# Reading the interface between an antibody and a DUF1617 family protein

A helical methionine lay at the center of the site on this target, a DUF1617 family protein from Paenibacillus. Its flexible, nonpolar side chain offered a shared resting place for the heavy-chain loops of an antibody Fv.

Target sequence: MKIYNHQLEKLIVFLHSLELERKDSRMRTRFKNLLIDKLQTVMDETVEINKQYIAHDENNQPIKENGDYLIKDNVKRVADINELMNEAYEVPQDINNREMLLSIKDSVLNHSPATFKGDEADTYDMVCELVEQIEYE

Starting antibody: VH: QVQLVQSGAEVKKPGSSVKVSCKASGYHLMTSFMHWVRQAPGQGLEWIGVIDGHDGETAYNQKFKGRATITADKSTSTAYMELSSLRSEDTAVYYCARKPWLDPDLNKLMDVWGQGTLVTVSS VL: QIQLTQSPSSLSASVGDRVTITCSASSSINSVYWYQQKPGKAPKAWIYKTSNLYSGVPSRFSGSGSGTDYTLTISSLQPEDFATYYCQQYYDDYGTFGGGTKVEIK

Backbone model:
């Protein structure tokens, strides 16, 4: 199951919103926490990217302006962030993940709200495309 | 869409503590700073402190240091502010407000505010 | 810690009037941020980095200033502009707010 880094936040938010019973709720929480850990790693990497673009004075000290670090090349910084956000996170469809991933697929396709509108509909379409990658024999 | 939903109004006795929650909806709190600001009746805005949703680091207005504790729970995307040793002067509406992380133009702007939580301290 | 002084503390004006609110810092800062607050509501982001209108803010609003002196101007006051306006600075890391300016429609 391939998830692009820019999809992580909306997937986490969507999974958290589902009203699920017993075991399906535990599987959703397990998967959600796995995605939260990955989002944390992605955010750590954005911090490291941003540090590369902090402007420094002649004494090699970071320059602050209005309480924020001065950014020396915002166009390149944004390009590097976008490259990171377009990288994929692979969740293996192995025997250890089988129960969790099958529960997630069923929950998204069969136990979500009956109707969606606006941005919620776009988010649901994205989440459906993600879980339809889940194919166990 | 993006919104901050706070816990309900509370009535407290002097000397007790209050813990106000602020749930990030439509986004995850680790992508922002979460600020706390209060407003006493008929008064202006007073900054209490901030938590970095990414690493959990906090900073406080010196006036509240030692009494205020700001925390966050990444699993529920919820920030908390606890104020101890309450006095009648702490009667106020307490707001959470986010500052978005990624835009150097907007990252000092409190762009989304919670609805506010009235805390009344009465003997 | 940098102090922000707003003036006037309140004003009354008619629809169509030009209104100017000032925010003065105790020492030089790089920019200010403005918020609009209506009674019983949370503040709303209004102007960022001195002169940039936040999304959805009408073009009759403008911000300007430098150093210690900053202004918010409403070119033609409308009934929906009845509110209290707060300035904020972030230069010294404390995020200090001004005392607010209450705008009342006559």
């Amino acid at each position: 199951m391939k998830i692009y880094n820019h999809q992580l936040e909306k997937l986490i938010v969507f999974l958290h919103s589902l009203e699920l019973e017993r075991k399906d709720s535990r599987m959703r929480t397990r998967f959600k926490n796995l995605l939260i850990d990955k989002l944390q790693t992605v955010m750590d990497e954005t911090v490291e990217i941003n540090k590369q673009y902090i402007a420094h004075d002649e004494n090699n000290q970071p320059i602050k302006e209005n309480g924020d670090y001065l950014i020396k090349d915002n166009v390149k910084r944004v390009a590097d962030i976008n490259e990171l956000m377009n990288e994929a996170y692979e969740v293996p469809q192995d025997i250890n993940n089988r129960e969790m991933l099958l529960s997630i697929k069923d929950s998204v396709l069969n136990h979500s709200p009956a109707t969606f509108k606006g941005d919620e509909a776009d988010t649901y379409d994205m989440v459906c495309e993600l879980v339809e990658q889940i194919e166990y024999e | 869409q993006v919104q901050l939903v706070q816990s309900g109004a509370e009535v407290k006795k002097p000397g007790s503590s209050v813990k106000v929650s602020c749930k990030a909806s439509g986004y995850h709190l680790m992508t922002s700073f979460m600020h706390w600001v209060r407003q006493a009746p008929g008064q202006g805005l007073e900054w209490i402190g901030v938590i970095d949703g990414h690493d959990g680091e906090t900073a406080y207005n010196q006036k509240f240091k030692g009494r205020a504790t700001i925390t966050a729970d990444k699993s529920t995307s919820t920030a908390y502010m606890e104020l101890s040793s309450l006095r009648s002067e702490d009667t106020a509406v307490y707001y959470c407000a986010r500052k978005p992380w990624l835009d150097p133009d907007l990252n000092k702007l409190m762009d989304v505010w919670g609805q506010g939580t009235l805390v009344t301290v009465s003997s | 810690q940098i102090q922000l002084t707003q003036s006037p503390s309140s004003l009354s004006a008619s629809v169509g009037d030009r209104v100017t609110i000032t925010c003065s810092a105790s020492s030089s800062i790089n920019s200010v941020y403005w918020y609009q607050q209506k009674p019983g509501k949370a503040p709303k982001a209004w102007i960022y980095k001195t002169s940039n209108l936040y999304s959805g803010v009408p073009s009759r609003f403008s911000g300007s200033g430098s150093g210690t002196d900053y202004t918010l101007t409403i070119s033609s006051l409308q009934p929906e502009d009845f509110a209290t306006y707060y300035c904020q600075q972030y230069y010294d890391d404390y995020g200090t707010f001004g005392g607010g300016t209450k705008v009342e429609i006559k």

All structures and effects described here were computed, and none was confirmed by experiment. Numbering runs sequentially along each chain, and antibody residues are marked heavy or light.

In the starting design, heavy M30, T31, H54 and W101 surrounded target M43. Heavy H28 and T31 hydrogen-bonded to target E9, while heavy K108 and light N30 reached a target loop at D68 and N66. Each mutant was built from and compared with the current lead, the best design up to that point.

## 1. Heavy H54Y, light Y91N and light D93E

Introduced into the starting antibody, these changes were a large setback for predicted binding. Heavy H54, in CDR-H2, had hydrogen-bonded to target Q40 and D44, whereas both light residues only grazed the target loop. The mutant could not be placed reliably. A bulkier tyrosine may have fitted the histidine's polar niche poorly, but that change was not tested alone.

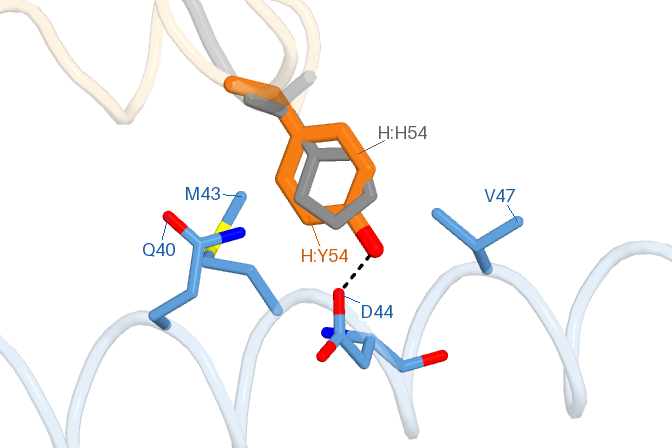
Heavy H54Y is shown with the old side chain in gray, the new one in orange, and target Q40, M43, D44 and V47 in blue. Only one of the repeated predictions is pictured each time, with dashes for its possible hydrogen bonds; the text follows the consensus of the predictions, so the two can differ.

## 2. Heavy T31H and W101S

Our model suggested that this pair severely hindered recognition of the target. Heavy T31 had bonded to target E9, and heavy W101, in CDR-H3, had covered target M43 and V47. No dependable complex emerged. Serine offers little of tryptophan's nonpolar surface, and histidine needs more room than threonine, so either could have contributed.

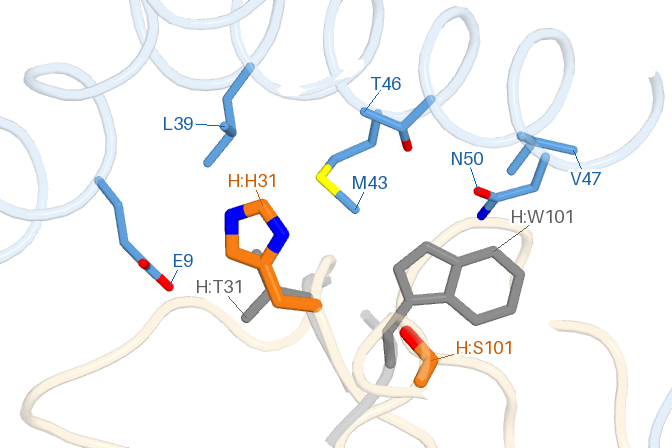
Heavy W101S and T31H are overlaid on the earlier pose, near target E9, M43 and V47.

## 3. Light Y33R and Y90R

Once these changes were made, the antibody was expected to grip the target more tightly than the current lead. Both tyrosines had only brushed target N66. Light R90, in CDR-L3, now rested against N66 and hydrogen-bonded to its backbone, while light R33, in CDR-L1, found no lasting partner. Elsewhere, heavy P104 gained backbone bonds to target N74 and R77, and heavy H54 traded a bond to target Q40 for contact with V47. Better engagement of the target loop may have helped. Both arginines were carried forward.

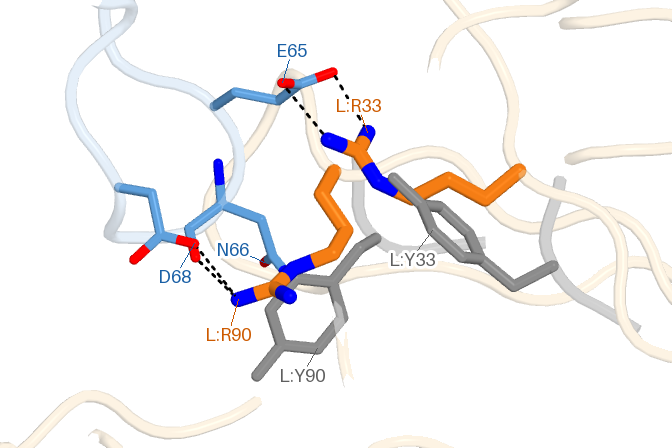
Light Y90R and Y33R appear with target E65, N66 and D68.

## 4. Heavy H28L

In this antibody, heavy H28L was a setback for predicted binding. The CDR-H1 position kept its backbone bond to target E9 and exchanged packing against L39 for E9, I12 and V13. However, heavy H54 and K74 each lost a bond to target Q40, and H54 left target V47. Those losses may have outweighed the new nonpolar contacts, and the lead kept histidine.

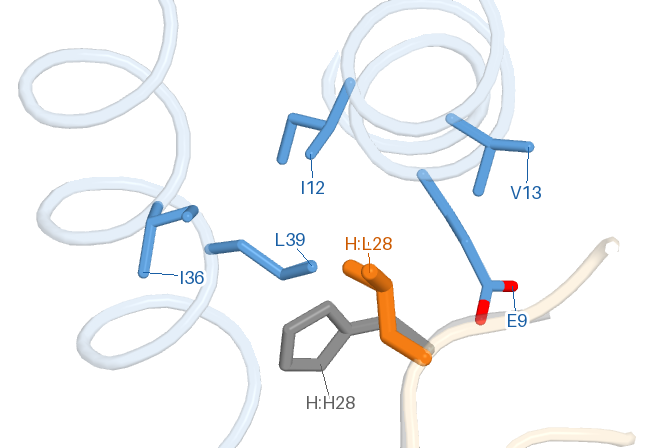
Heavy H28L is drawn beside target E9, I12, V13 and L39.

## 5. Heavy L102V and P104D

Our model suggested that these CDR-H3 changes had little effect on recognition. Heavy position 102 shifted from target M85 to M43, swapping one methionine for another. Heavy D104 preserved the bonds to target N74 and R77, plausibly because backbone bonds need no particular side chain. Neither change was kept.

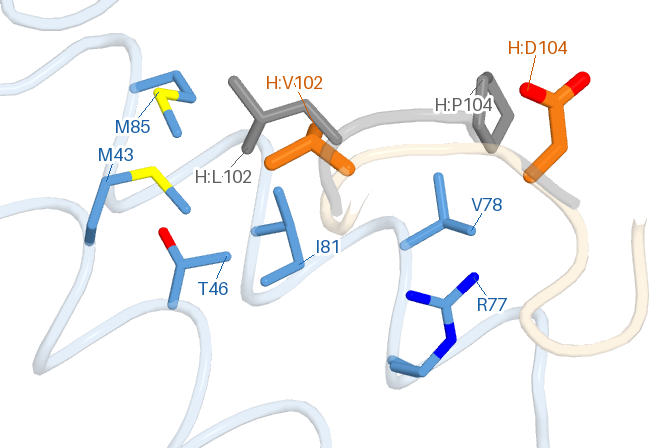
Heavy L102V and P104D appear with target M43, R77 and M85.

## 6. Heavy P104V

With heavy P104V, the predicted grip was looser than the current lead's. The backbone bonds to target N74 and R77 survived, so the contacts did not explain the decline. Proline may have shaped the loop better than branched valine, although aspartate had been tolerated alongside heavy L102V. Proline stayed.

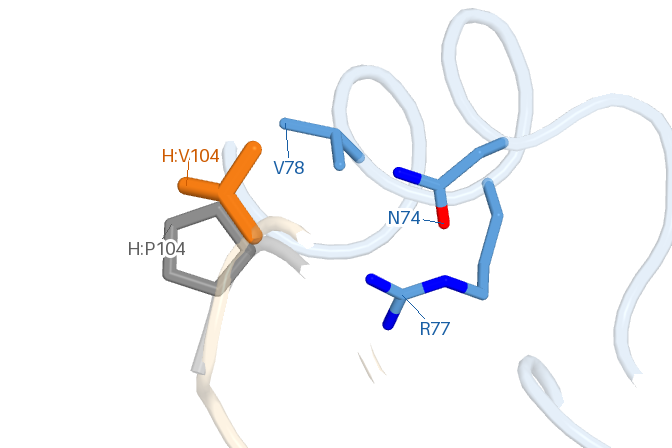
Heavy P104V is shown near target N74, R77 and V78.

## 7. Heavy L102F, light S31D and light R90Y

Introduced together, these changes improved predicted binding. Heavy L102 had touched target M85, whereas phenylalanine lay against V78 and I81. Heavy P104 gained contact with target V78 but lost its bond to R77, and heavy L106 reached target N74. Neither light D31 nor the restored light Y90 held the target steadily, so the arginine's bonds to target N66 disappeared.

A larger ring on a nonpolar helix face offered a plausible explanation, though its contribution was not isolated. All three changes entered the lead.

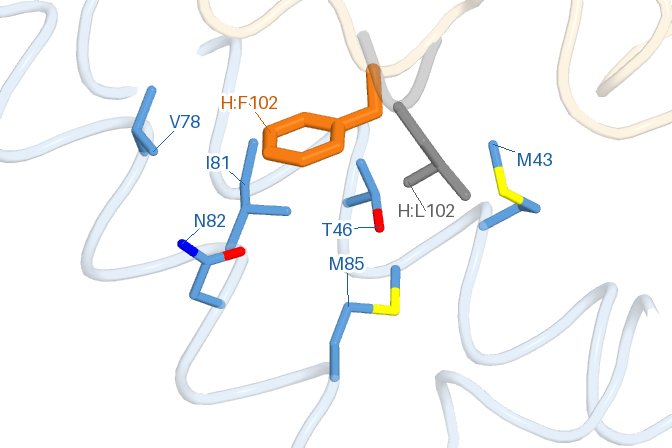
Heavy L102F is drawn among target M43, V78, I81 and M85.

## 8. Light D93Y

Our model suggested that light D93Y left recognition about the same. Neither side chain made a persistent contact from this CDR-L3 position, which probably explained its tolerance. Heavy S75 gained a backbone bond to target K32, while heavy H54 lost its bond to the backbone of target D44. The lead was unchanged.

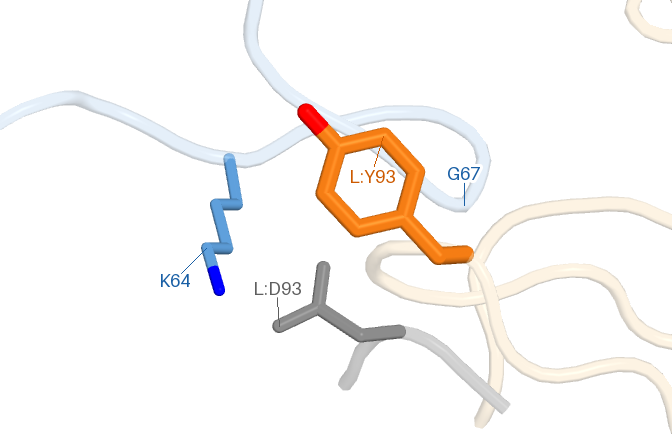
Light D93Y appears with target K64 and G67.

## 9. Heavy H28L

Once heavy H28L was made in this background, the antibody was predicted to hold the target more tightly than the current lead. Leucine again kept the backbone bond to target E9 and nestled against E9, I12 and V13. This time heavy M30 also reached target I36, heavy W101 reached target T46, and heavy F102 reached target L39. Heavy T31 lost contact with target L39, and heavy H54 lost backbone-mediated bonds to target Q40 and D44.

The same change had hurt in mutant 4, so its value evidently depended on the changes from mutant 7, perhaps through how the loops settled together. Leucine was carried forward.

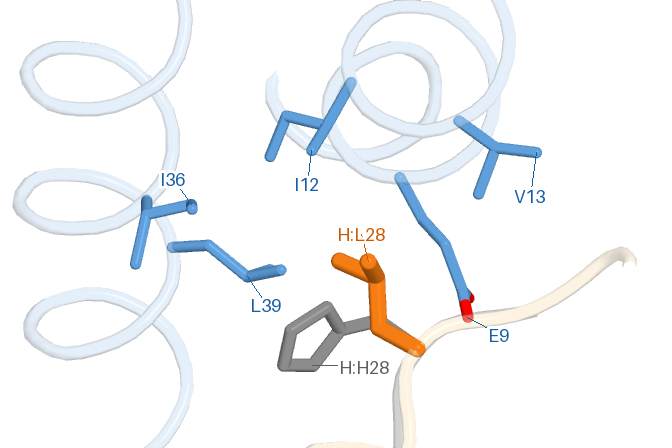
Heavy H28L is shown with target E9, I12, V13, I36 and L39.

## 10. Heavy G26S, heavy L28Q and light S28Q

This combination was a major setback for computed binding, and its placement on the target was uncertain. Heavy G26 had skimmed target V13, heavy L28 had covered target I12 and V13, and light S28 had hydrogen-bonded to target N66. A polar glutamine may have suited leucine's greasy patch poorly, but the other changes could also have mattered. None was kept.

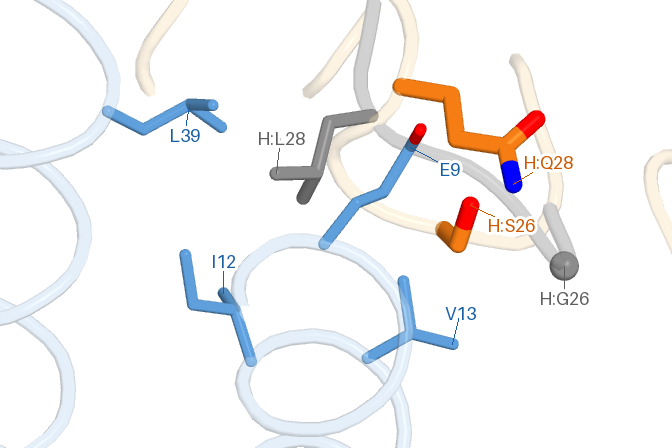
Heavy L28Q and G26S are overlaid on the earlier pose beside target E9, I12 and V13.

## 11. Heavy Y27M, heavy M30W and light Y91K

Our model suggested that these changes greatly hindered recognition. Heavy position 27 remained marginal, and heavy W30 retained contact with target I36, L39 and M43 but not Q40. Light K91 gave up tyrosine's packing against target N66 and G67. Also lost were the bonds from heavy L28 to target E9 and light S28 to target N66, and the salt bridge from heavy K108 to target D68. Added bulk and positive charge may have disturbed both regions, and the lead stood.

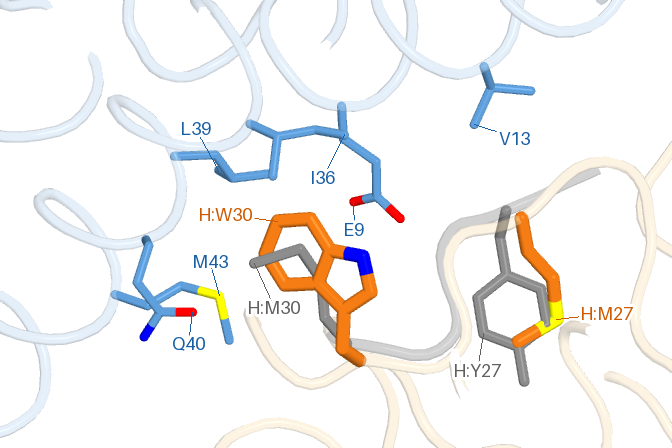
Heavy M30W and Y27M appear with target V13, I36, L39, Q40 and M43.

## 12. Heavy Y27V

With heavy Y27V, the expected grip roughly matched the current lead's. Both side chains only skirted target E9 and V13, suggesting that the ring contributed little there. Heavy R98 gained a salt bridge to target E9, and light-chain contacts shifted along the target loop, without a clear net benefit. Tyrosine remained.

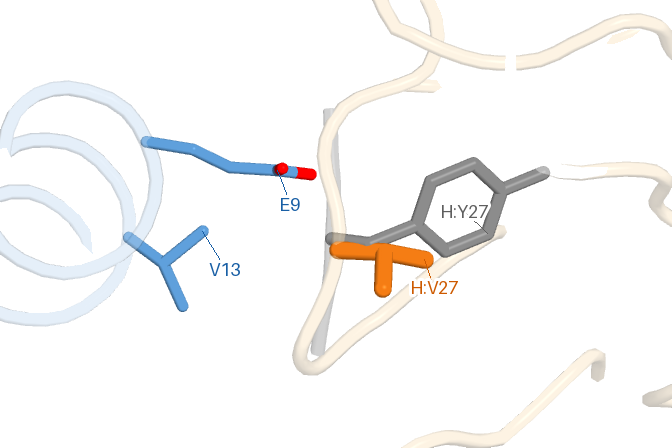
Heavy Y27V is drawn beside target E9 and V13.

## 13. Heavy D105Y and light Y91W

Introduced into the lead, this pair was neutral for predicted binding. Heavy Y105 leaned on target V78, where aspartate had lacked a stable partner. Light W91, however, only grazed target N66 and G67, against which tyrosine had packed. A gain and a loss may have cancelled, and neither change was retained.

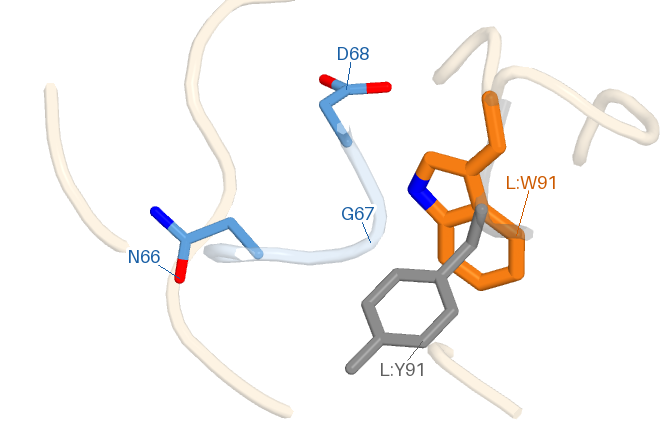
Light Y91W is shown with target N66, G67 and D68.

## 14. Heavy L28V

Our model suggested that heavy L28V sharply impaired recognition. Valine kept the backbone bond to target E9 and contact with I12, but touched L39 instead of V13. Heavy T31, W101 and P104 lost their packing against target M43, T46 and I81, respectively. Being nonpolar was apparently insufficient: valine is shorter and branches nearer the backbone, which may have altered how the loops sat. Leucine stayed.

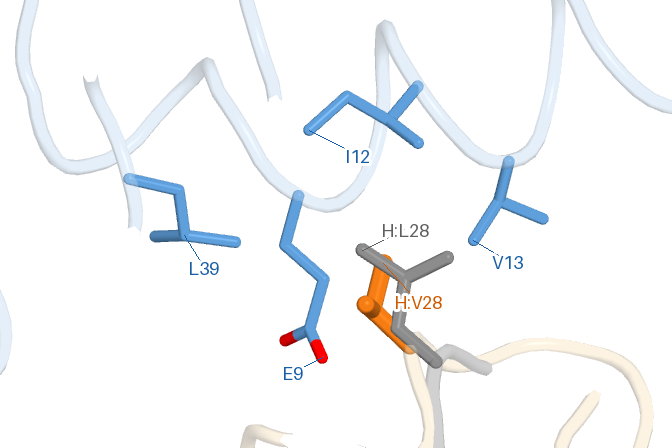
Heavy L28V appears with target E9, I12, V13 and L39.

## 15. Heavy G26F and H54G

Once these changes were made, the modelled grip was far looser than the current lead's, and no trustworthy arrangement emerged. Glycine removed the histidine side chain that had bonded to target Q40 and D44 and touched M43. Phenylalanine added bulk near target V13, where glycine may have allowed a tight turn. Either could have been responsible, and both were dropped.

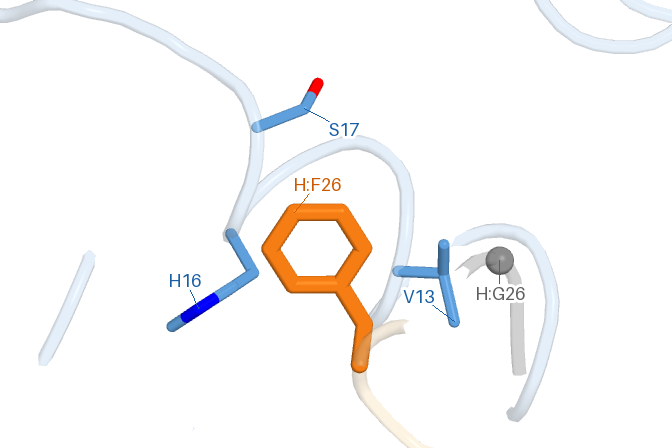
Heavy G26F is overlaid on the earlier pose near target V13, H16 and S17.

## 16. Heavy D52N, D55S and K99A

Together, these changes were a large setback for predicted binding. None of the positions held the target consistently before or after, so direct contacts gave no explanation. Yet heavy M30 left target I36, heavy T31 left target M43, and heavy P104 lost its backbone bond to target R77. The charged residues may have supported the shapes of CDR-H2 and CDR-H3, and the lead kept them.

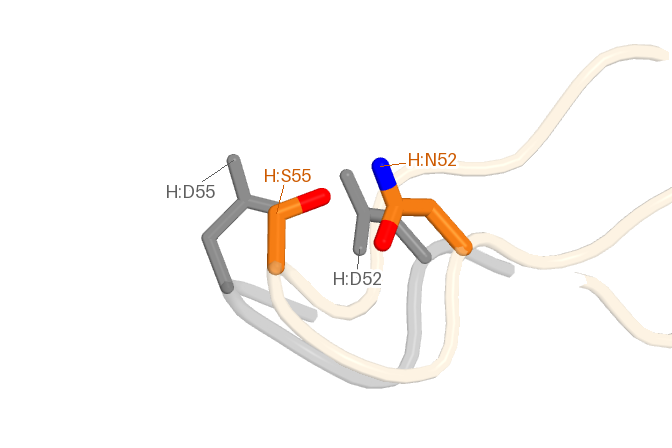
Heavy D52N and D55S are shown with no target residue close enough to draw.

## What this target wants from a binder

The best design overall was mutant 9, with far better predicted binding than the start. It carried heavy H28L and L102F with light S31D and Y33R.

Final antibody: VH: QVQLVQSGAEVKKPGSSVKVSCKASGYLLMTSFMHWVRQAPGQGLEWIGVIDGHDGETAYNQKFKGRATITADKSTSTAYMELSSLRSEDTAVYYCARKPWFDPDLNKLMDVWGQGTLVTVSS VL: QIQLTQSPSSLSASVGDRVTITCSASSSINDVRWYQQKPGKAPKAWIYKTSNLYSGVPSRFSGSGSGTDYTLTISSLQPEDFATYYCQQYYDDYGTFGGGTKVEIK

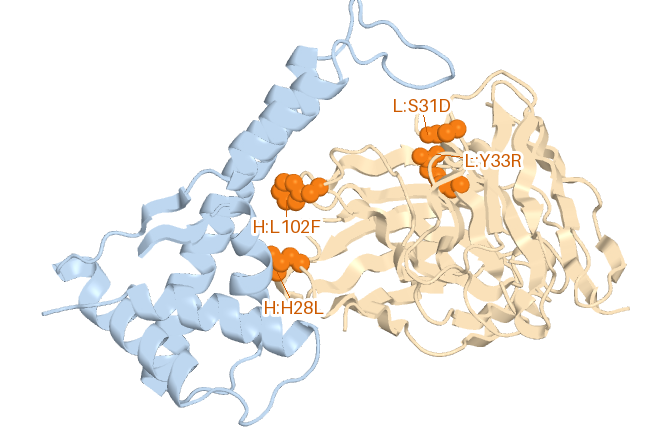
The final complex shows the target in pale blue and the antibody in pale orange, with side chains that differ from the start as orange spheres.

The predictions favored broad nonpolar coverage of the target helices. Leucine at heavy 28 covered target I12 and V13, though it helped only in the later background. Flexible heavy M30 spanned target I36, L39, Q40 and M43. Aromatic heavy W101 covered target M43, T46 and V47, while heavy F102 finally settled against target L39, V42, M43 and M85. Heavy P104 and L106 extended this surface to target I81 and R77.

Around that core, the favored design placed compact hydrogen-bonding side chains: heavy T31 at target E9, and heavy H54 at target Q40 and D44. Complementary charges paired heavy K108 with target D68 and light D92 with target K64, while polar light S28 and N30 and aromatic light Y91 met target N66.

The predictions argued against valine at heavy 28 or 104. With less certainty about individual causes, they disfavored combinations that replaced heavy H54, shrank heavy W101, enlarged heavy G26, M30 or T31, put glutamine at heavy 28, or removed the charges at heavy 52, 55 and 99. Heavy 27 and light 93, at the rim, each accepted a single change with little predicted effect.